Mutating a minibinder against a C1q domain-containing protein

The target is a C1q domain-containing protein from Percomorphaceae.

Target sequence: MKSATALLLILCLSGALVQAEMASQSDISAELGALRASVEELRLMENRLAAMAFSVALTEAVGPFRVETTIIYPNIITNIGNAYNAHTGFFTAPISGVYFFRFNVMDSWKDSAMGAALYKNNQRVLLNNAWNHWEDNEHVSNGVVLELSQGDVVHMRLPAWYSVTDFGEHHFNIFSGFLLFPM

Starting binder sequence: MSDDDDDDDDDERAYELYRLIMRIGRELHKLQGNDDLPGEAYEEAFEYVVKESGLSEEELEELIRRYRRRR

Structure prediction before any mutation:
Amino acid sequence: MKSATALLLILCLSGALVQAEMASQSDISAELGALRASVEELRLMENRLAAMAFSVALTEAVGPFRVETTIIYPNIITNIGNAYNAHTGFFTAPISGVYFFRFNVMDSWKDSAMGAALYKNNQRVLLNNAWNHWEDNEHVSNGVVLELSQGDVVHMRLPAWYSVTDFGEHHFNIFSGFLLFPM
Amino acid sequence: MSDDDDDDDDDERAYELYRLIMRIGRELHKLQGNDDLPGEAYEEAFEYVVKESGLSEEELEELIRRYRRRR
């Protein structure tokens, strides 16, 4: 009766193979689930680390001063990541990356030099200036994309004898920036 | 008989002195042919207007700064 023994052995092996396949699929499924959870956690952590954005505004006129002067924006509209310091006027890059910055200046005095300069550390990167010919609200804006190293400072300066006008909650003069992506 | 009239006169004076500084400084800068920021030209203009106005430097700075804050 070798046929019955052979058949029993085949059935037992088939059962063992099904059990091994089921265990292997269960292990893979659990590992995939854990991997997905890890990827989602890393994605959420990456989003938190990349959340750097500020918009700050003046509340009153600034200048003219006889010397170039750092512009301090006291009104915090947005300061996610707390990288802008309203006591110093400095944005400090918390991580290395590519950042966007934009500013708007307004002045309303006839025969005035209006404008501001954006600095990276001690190097002037951007200067926007105009002569205000009329007693009207004149606006000048510009923006720039900068690659920054961690700890680099970006800030606005008012050149000597330049001026800007603002009134309380009008937010005519704004300085903004945000992280595009870390590097 | 009004304190408002005195404030209006000071405001108009501050505005006209500021514009004089700026117009003189702009013309001085053009004559210098300098591509740099015109801070030195405006400083020269400021010193000239100080002499002609009879104000001290501090008085003129404060007059301009006070008026700018009100606007």
């Amino acid at each position: 009766m070798k046929s019955a023994t052979a058949l029993l052995l085949i059935l037992c092996l088939s059962g063992a193979l099904v059990q091994a396949e089921m265990a292997s699929q269960s292990d893979i499924s659990a590992e995939l689930g854990a991997l997905r959870a890890s990827v989602e956690e890393l994605r959420l952590m990456e989003n938190r680390l990349a959340a750097m954005a500020f918009s700050v505004a003046l509340t009153e006129a600034v200048g003219p001063f006889r010397v170039e002067t750092t512009i301090i924006y006291p009104n915090i509209i947005t300061n996610i990541g707390n990288a802008y310091n309203a006591h110093t006027g400095f944005f400090t890059a918390p991580i290395s990356g590519v950042y966007f910055f934009r500013f708007n200046v307004m002045d309303s005095w006839k025969d005035s030099a209006m404008g501001a300069a954006l600095y990276k550390n001690n190097q002037r990167v951007l200067l926007n200036n105009a002569w205000n010919h009329w007693e009207d609200n004149e606006h000048v804006s510009n923006g720039v994309v900068l690659e920054l190293s961690q700890g680099d400072v970006v800030h606005m300066r008012l050149p000597a004898w330049y001026s800007v006008t603002d009134f309380g909650e009008h937010h005519f003069n704004i300085f903004s920036g945000f992280l595009l992506f870390p590097m | 008989m009004s304190d408002d009239d005195d404030d209006d006169d000071d405001d108009e004076r501050a505005y006209e002195l500021y514009r004089l500084i700026m117009r003189i400084g702009r013309e001085l800068h053009k004559l210098q042919g300098n591509d740099d920021l015109p801070g030195e030209a405006y400083e020269e203009a400021f010193e000239y207007v100080v002499k002609e106005s009879g104000l001290s430097e501090e008085e003129l700075e404060e007059l301009i700064r006070r008026y700018r804050r009100r606007r």

All structures and binding changes here are computed predictions, not lab measurements.

Mutant 1. Problem: The binder's Tyr18, in helix 1, touches target Pro64, Trp109 and Ser112 and hydrogen-bonds to Ser163, while its Gly39, in helix 2, grazes target Ala160 and Trp161. Following Tyr18Trp and Gly39Ala, how does binding compare with the starting baseline? Solution: It is predicted to be worse. Ala39 adds no contacts, and Trp18 loses target Pro64 and Ser163, perhaps because the larger ring fits poorly.

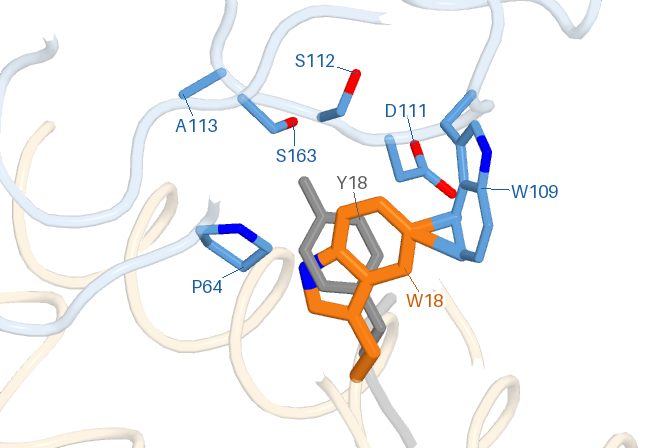
Tyr18Trp near target Pro64, Trp109 and Ser163, with the old side chain gray, the new one orange and target residues blue. Throughout, dashed lines are the polar contacts of just the one model drawn; the text follows the consensus of the predictions, so the two can differ.

Mutant 2. Problem: In helix 1, Met22 touches target Ala113 and Trp131, and Arg23 pairs with target Asp111. In helix 3, Arg68 touches target Pro64 and Trp109 and bonds to Asp107, Val164 and Thr165. Which direction does binding move with Met22Asp, Arg23Glu and Arg68His? Solution: Sharply downward in the prediction, with no reliable bound arrangement. Putting one acid on a hydrophobic patch and another beside an aspartate probably costs too much.

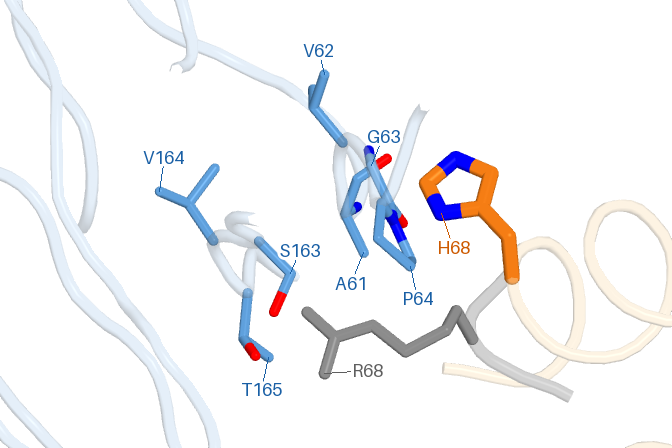
Arg68His near target Pro64, Val164 and Thr165.

Mutant 3. Problem: In helix 1, Asp9 has no lasting target contact, while Tyr15 touches target Trp109 and bonds to the Lys110 backbone. Binder Arg68 still has its polar network. How would Asp9Ala, Tyr15Glu and Arg68His change engagement? Solution: They strengthen predicted engagement, and this becomes the baseline. Ala9 and Glu15 make no steady contacts, and His68 keeps only the packing on target Pro64 and Trp109. Nearby adjustments may compensate: binder Arg71 now bonds to the target's Ser108 backbone, and binder Ile64 reaches target Trp161.

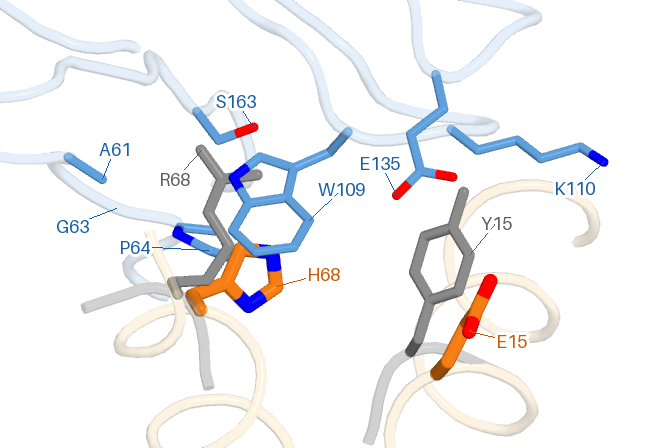
Arg68His and Tyr15Glu near target Pro64, Trp109 and Lys110.

Mutant 4. Problem: Binder Tyr18 now rests on target Ser112, Arg26 in helix 1 on target Trp131, and Tyr42 in helix 2 on target Ala113 and Trp161. Could Tyr18His, Arg26Gln and Tyr42Phe give a tighter hold? Solution: No, the modelled hold is far looser. Gln26 keeps target Trp131 and Phe42 gains it, but His18 merely brushes target Pro64. Lost packing at position 18 is one plausible cause.

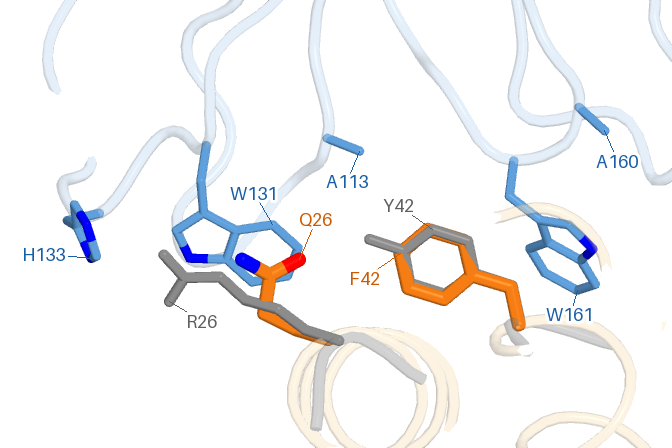
Tyr42Phe and Arg26Gln near target Ala113, Trp131 and Trp161.

Mutant 5. Problem: Ile21 in helix 1 lies against target Trp161, and the binder's loop residue Asp36 forms a salt bridge with target Arg124. How does binding shift, if at all, with Ile21Met and Asp36Glu? Solution: Predicted binding shifts downward. Met21 keeps its contact, but Glu36 loses the bridge, and binder Glu43 loses a hydrogen bond to target Trp161. Preserving charge may not be enough when the reach changes.

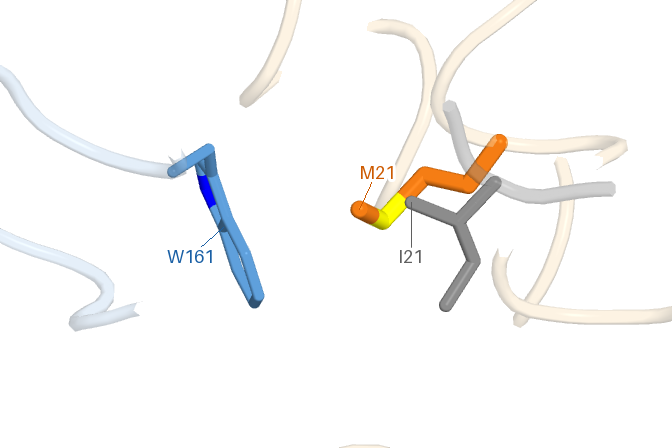
Ile21Met beside target Trp161.

Mutant 6. Problem: Binder Asp36 pairs with target Arg124. In helix 3, Glu61 pairs with target Arg66, and Tyr67 touches target Trp109. Following Asp36Ser, Glu61Val and Tyr67Phe, how does the binder compare with the baseline? Solution: It is predicted to bind far worse. Val61 and Phe67 retain their packing, but both salt bridges disappear, as does one from binder Arg19 to target Asp111. Losing these without new packing probably explains the drop.

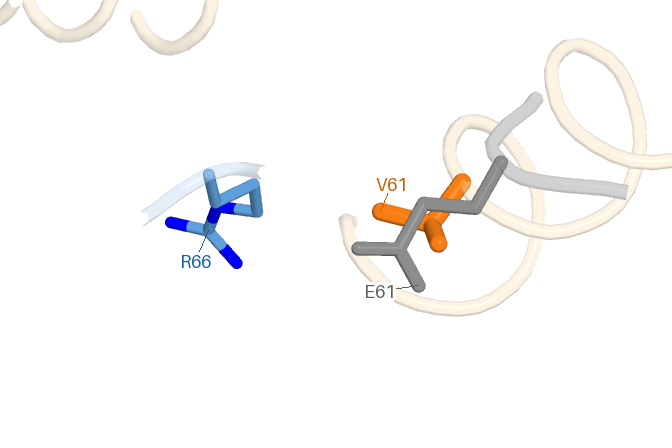
Glu61Val beside target Arg66.

Mutant 7. Problem: Arg19 in helix 1 pairs with target Asp111. The binder's loop residue Leu37 touches target Arg124, Leu127 and Pro159, and its terminal Arg71 bonds to target Ser108 and Glu135 while lying against Trp109, Thr165 and Phe167. Which direction does binding move with Arg19Asp, Leu37Trp and Arg71Tyr? Solution: Steeply downward, by prediction. Asp19 faces a like charge, Trp37 shifts to target Pro159 and Tyr162, and Tyr71 loses the polar bonds. Repulsion and lost charge pairing likely both contribute.

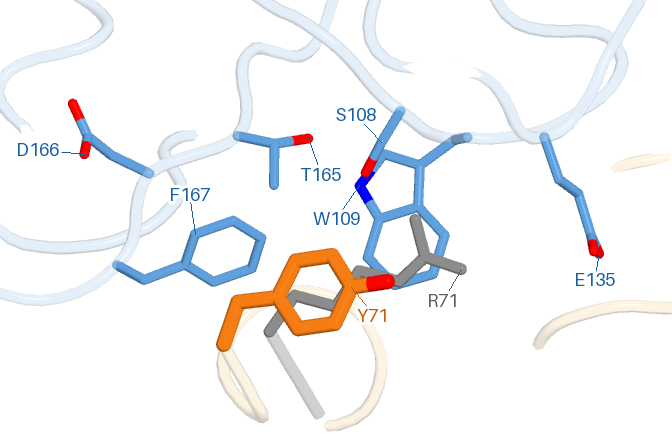
Arg71Tyr near target Ser108, Trp109 and Glu135.

Mutant 8. Problem: Binder Tyr18 sits against target Ser112, while Arg65 in helix 3 has no steady partner. How would Tyr18His and Arg65Leu change engagement? Solution: They greatly weaken modelled engagement. Leu65 finds target Phe65, but His18 again lets go of target Ser112. The new hydrophobic contact apparently cannot make up for the smaller ring.

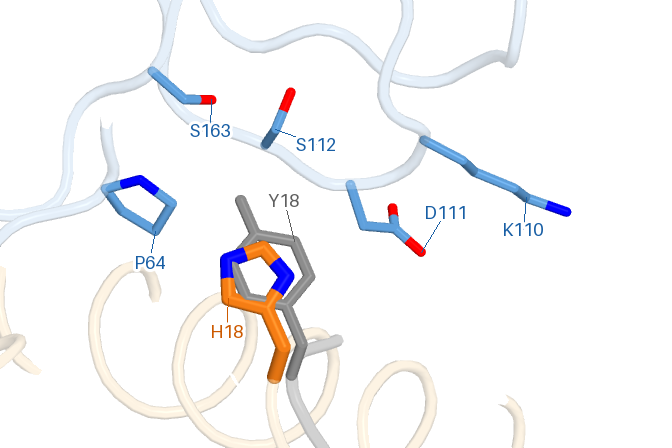
Tyr18His near target Pro64, Ser112 and Ser163.

Mutant 9. Problem: Binder Tyr18 and Arg26 touch target Ser112 and Trp131, respectively. Could Tyr18His and Arg26Gln alone tighten the hold? Solution: No, the predicted hold is looser. Gln26 keeps its contact, His18 only skims target Pro64, and binder Arg71 loses its bridge to target Glu135. The drop is milder than in mutant 4, so Tyr42Phe seems no help alongside this pair.

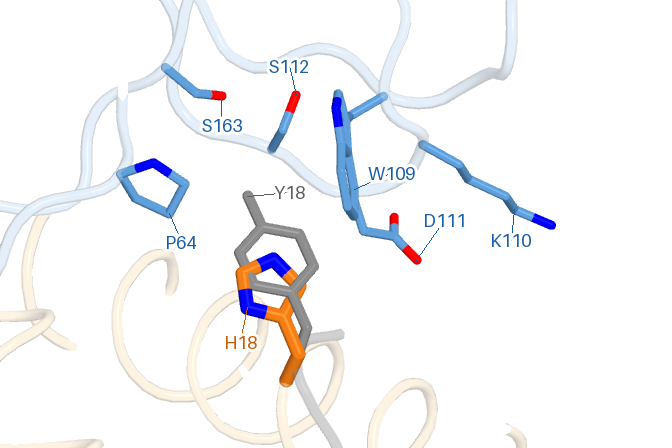
Tyr18His near target Pro64, Trp109 and Ser112.

Mutant 10. Problem: Binder Tyr18 and Arg26 have those same partners, and Glu43 in helix 2 pairs with target Arg66 and hydrogen-bonds to Trp161. How does binding shift, if at all, with Tyr18Arg, Arg26Gly and Glu43Trp? Solution: Computed binding shifts far downward, and the binder cannot be placed with confidence. Three interface side chains change at once, and glycine may also destabilize helix 1.

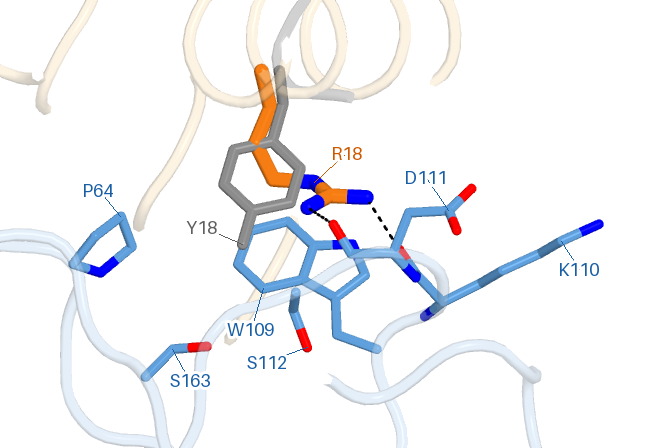
Tyr18Arg near target Trp109, Lys110 and Ser112.

Mutant 11. Problem: Binder Glu43 links target Arg66 and Trp161, and binder His68 touches target Pro64 and Trp109. Following Glu43Asp and His68Trp, how does binding compare with the baseline? Solution: It is expected to be far worse. Asp43 keeps the hydrogen bond but seems too short to reach target Arg66. Trp68 adds target Ser163, yet packing is lost elsewhere, so its bulk may displace the binder.

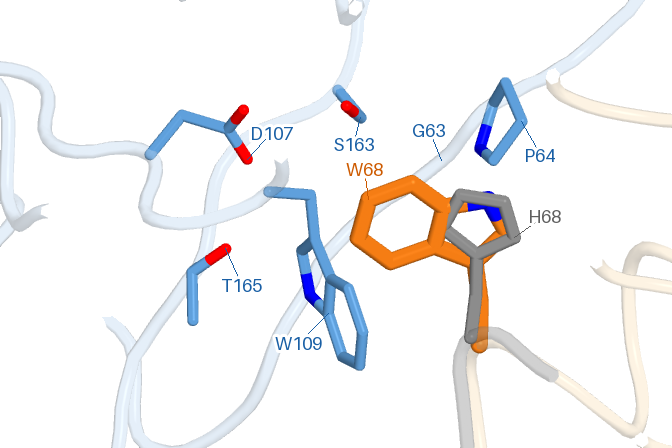
His68Trp near target Pro64, Trp109 and Ser163.

Mutant 12. Problem: Binder Tyr42 touches target Ala113 and Trp161, and binder Glu61 pairs with target Arg66. Which direction does binding move with Tyr42Phe and Glu61Met? Solution: Upward in the prediction, and both mutations join the baseline. Phe42 adds target Trp131. Met61 gives up the salt bridge but stays against target Arg66 and reaches Trp161, which valine does not in mutant 6. Broader hydrophobic contact with the two tryptophans probably outweighs the lost charge pair.

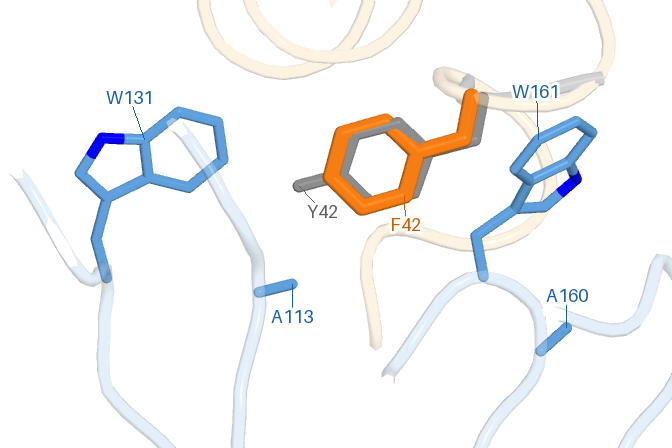
Tyr42Phe near target Ala113, Trp131 and Trp161.

Mutant 13. Problem: Leu20 in helix 1 has no lasting target contact, while binder Phe42 touches target Ala113, Trp131 and Trp161. How would Leu20Gln and Phe42Tyr change engagement? Solution: They weaken predicted engagement. Gln20 finds no partner, and Tyr42 loses target Trp131. The hydroxyl may suit this nonpolar patch poorly, though Leu20Gln could also affect the binder's own fold.

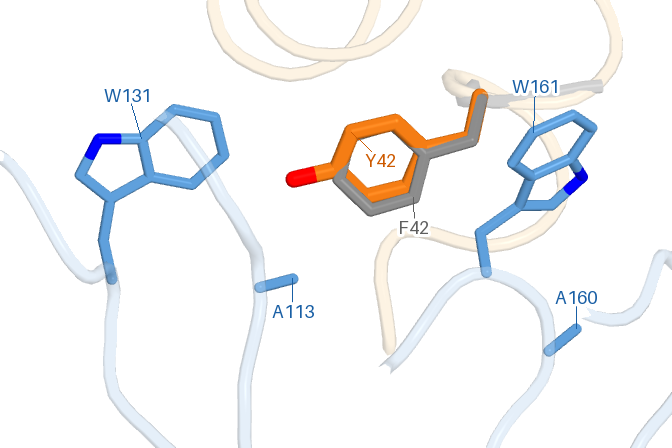
Phe42Tyr near target Ala113, Trp131 and Trp161.

Mutant 14. Problem: In the current baseline, binder Tyr18 still touches target Ser112, and binder Arg26 target Trp131. Could Tyr18His and Arg26Gln give a tighter hold here? Solution: No, the computed hold is much looser. Gln26 keeps its contact, but His18 only grazes target Pro64, Asp111 and Ser112. Once more, histidine appears unable to fill tyrosine's space.

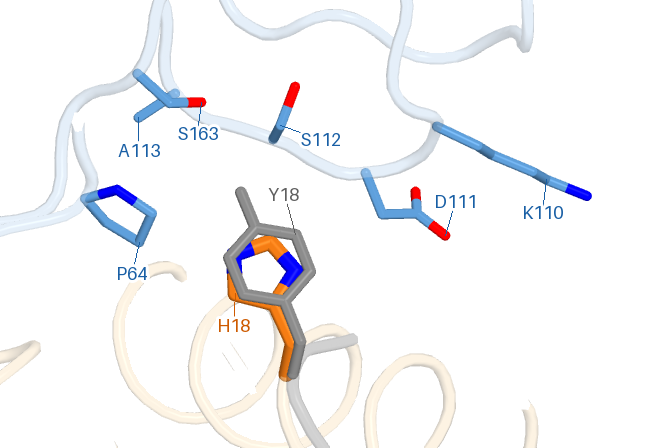
Tyr18His near target Pro64, Asp111 and Ser112.

Mutant 15. Problem: In helix 3, Arg65 now touches target Phe65, and Arg69 has no steady partner. How does binding shift, if at all, with Arg65Leu and Arg69Ala? Solution: Predicted binding hardly shifts, and the baseline stays. Leu65 lies against target Pro64 instead, and Ala69 remains out of contact, suggesting that neither charge is essential.

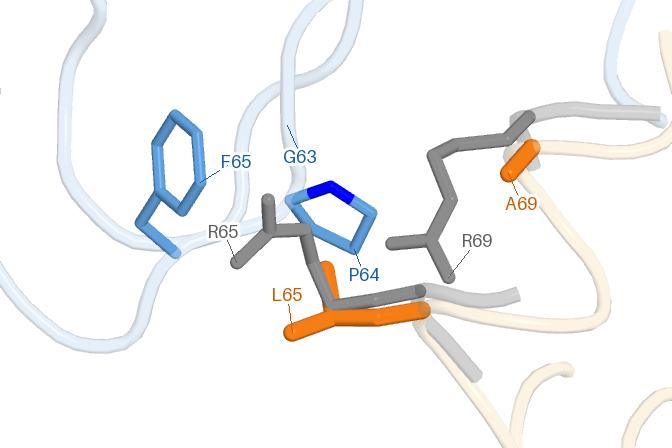
Arg65Leu and Arg69Ala near target Gly63, Pro64 and Phe65.

Mutant 16. Problem: Binder Phe42 covers target Ala113, Trp131 and Trp161, and binder Tyr67 leans on target Trp109. Following Phe42Ile and Tyr67Ala, how does the binder compare with the baseline? Solution: It is predicted to bind better and becomes the baseline. Ile42 keeps both tryptophans, so a ring seems unnecessary there. Ala67 scarcely reaches target Trp109, but binder Glu15 now rests against that residue and hydrogen-bonds to it, perhaps using the freed space.

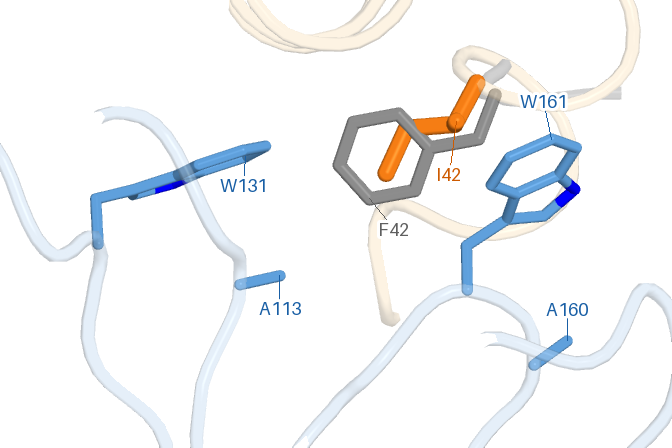
Phe42Ile near target Ala113, Trp131 and Trp161.

Mutant 17. Problem: Phe46 in helix 2 touches target Arg66 and Trp161, and Glu57 in helix 3 pairs with that arginine. Which direction does binding move with Phe46Trp and Glu57Lys? Solution: Far downward, as modelled. Trp46 keeps both partners, but Lys57 puts a positive charge beside target Arg66. Turning attraction into repulsion is the likelier cause, although the larger ring may contribute.

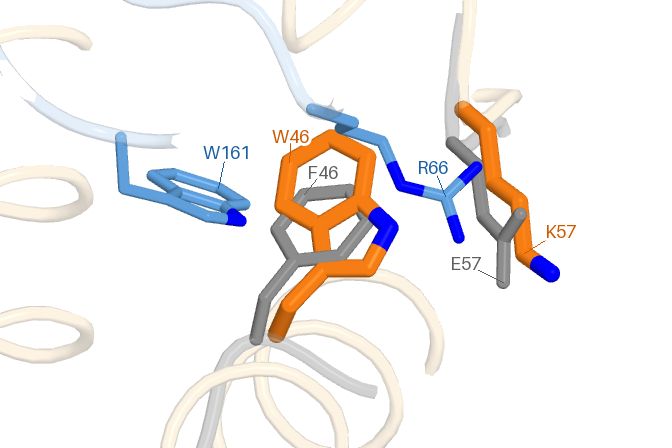
Phe46Trp and Glu57Lys near target Arg66 and Trp161.

Mutant 18. Problem: At the start of helix 2, Pro38 touches target Trp131 and Tyr162, and Gly39 brushes target Ala160 and Trp161. How would Pro38Met and Gly39Phe change engagement? Solution: They severely weaken predicted engagement, leaving no trustworthy model of the complex. Phenylalanine may not fit where glycine sits, and removing proline may loosen the entry to the helix.

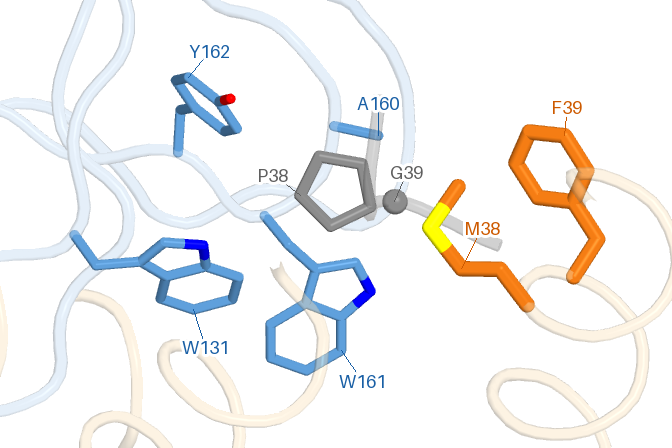
Pro38Met and Gly39Phe, laid onto the earlier design's pose, near target Trp131, Trp161 and Tyr162.

The best design is mutant 16, predicted to bind far better than the start, with a confidently modelled interface. Relative to the start, it carries Asp9Ala, Tyr15Glu, Tyr42Ile, Glu61Met, Tyr67Ala and Arg68His.

Final binder sequence: MSDDDDDDADDERAEELYRLIMRIGRELHKLQGNDDLPGEAIEEAFEYVVKESGLSEEELMELIRRAHRRR

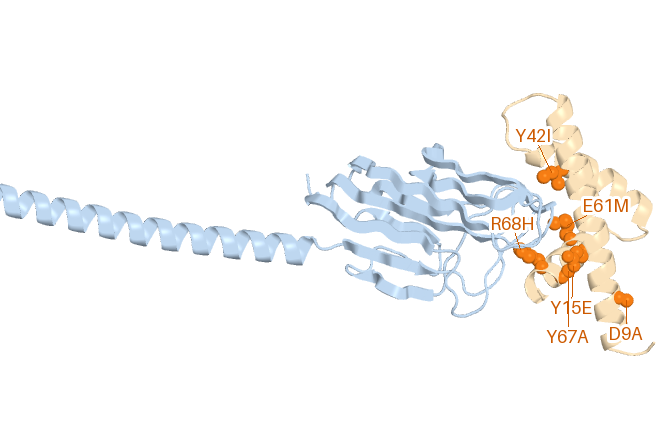
The final complex, with the target pale blue, the binder pale orange and side chains that differ from the start as orange spheres.

The predictions favor a binder that covers the target's Trp131 and Trp161 with nonpolar side chains, here binder Ile21, Met22, Pro38, Ile42, Phe46 and Met61. Around target Trp109, they favor tyrosine at binder position 18, together with Glu15, Ile64, His68 and a small residue at 67. They also favor complementary charges: binder Glu43 and Glu57 for target Arg66, helix 1 arginines for target Asp111, and binder Arg71 for target Glu135.

Every mutant combines mutations, so these preferences for single positions are inferences. With that limit, the predictions argue against replacing binder Tyr18, shortening Glu43, adding bulk at 39 or 68, or placing like charges beside target Arg66 or Asp111. Giving up a salt bridge looks acceptable only when new contacts take its place.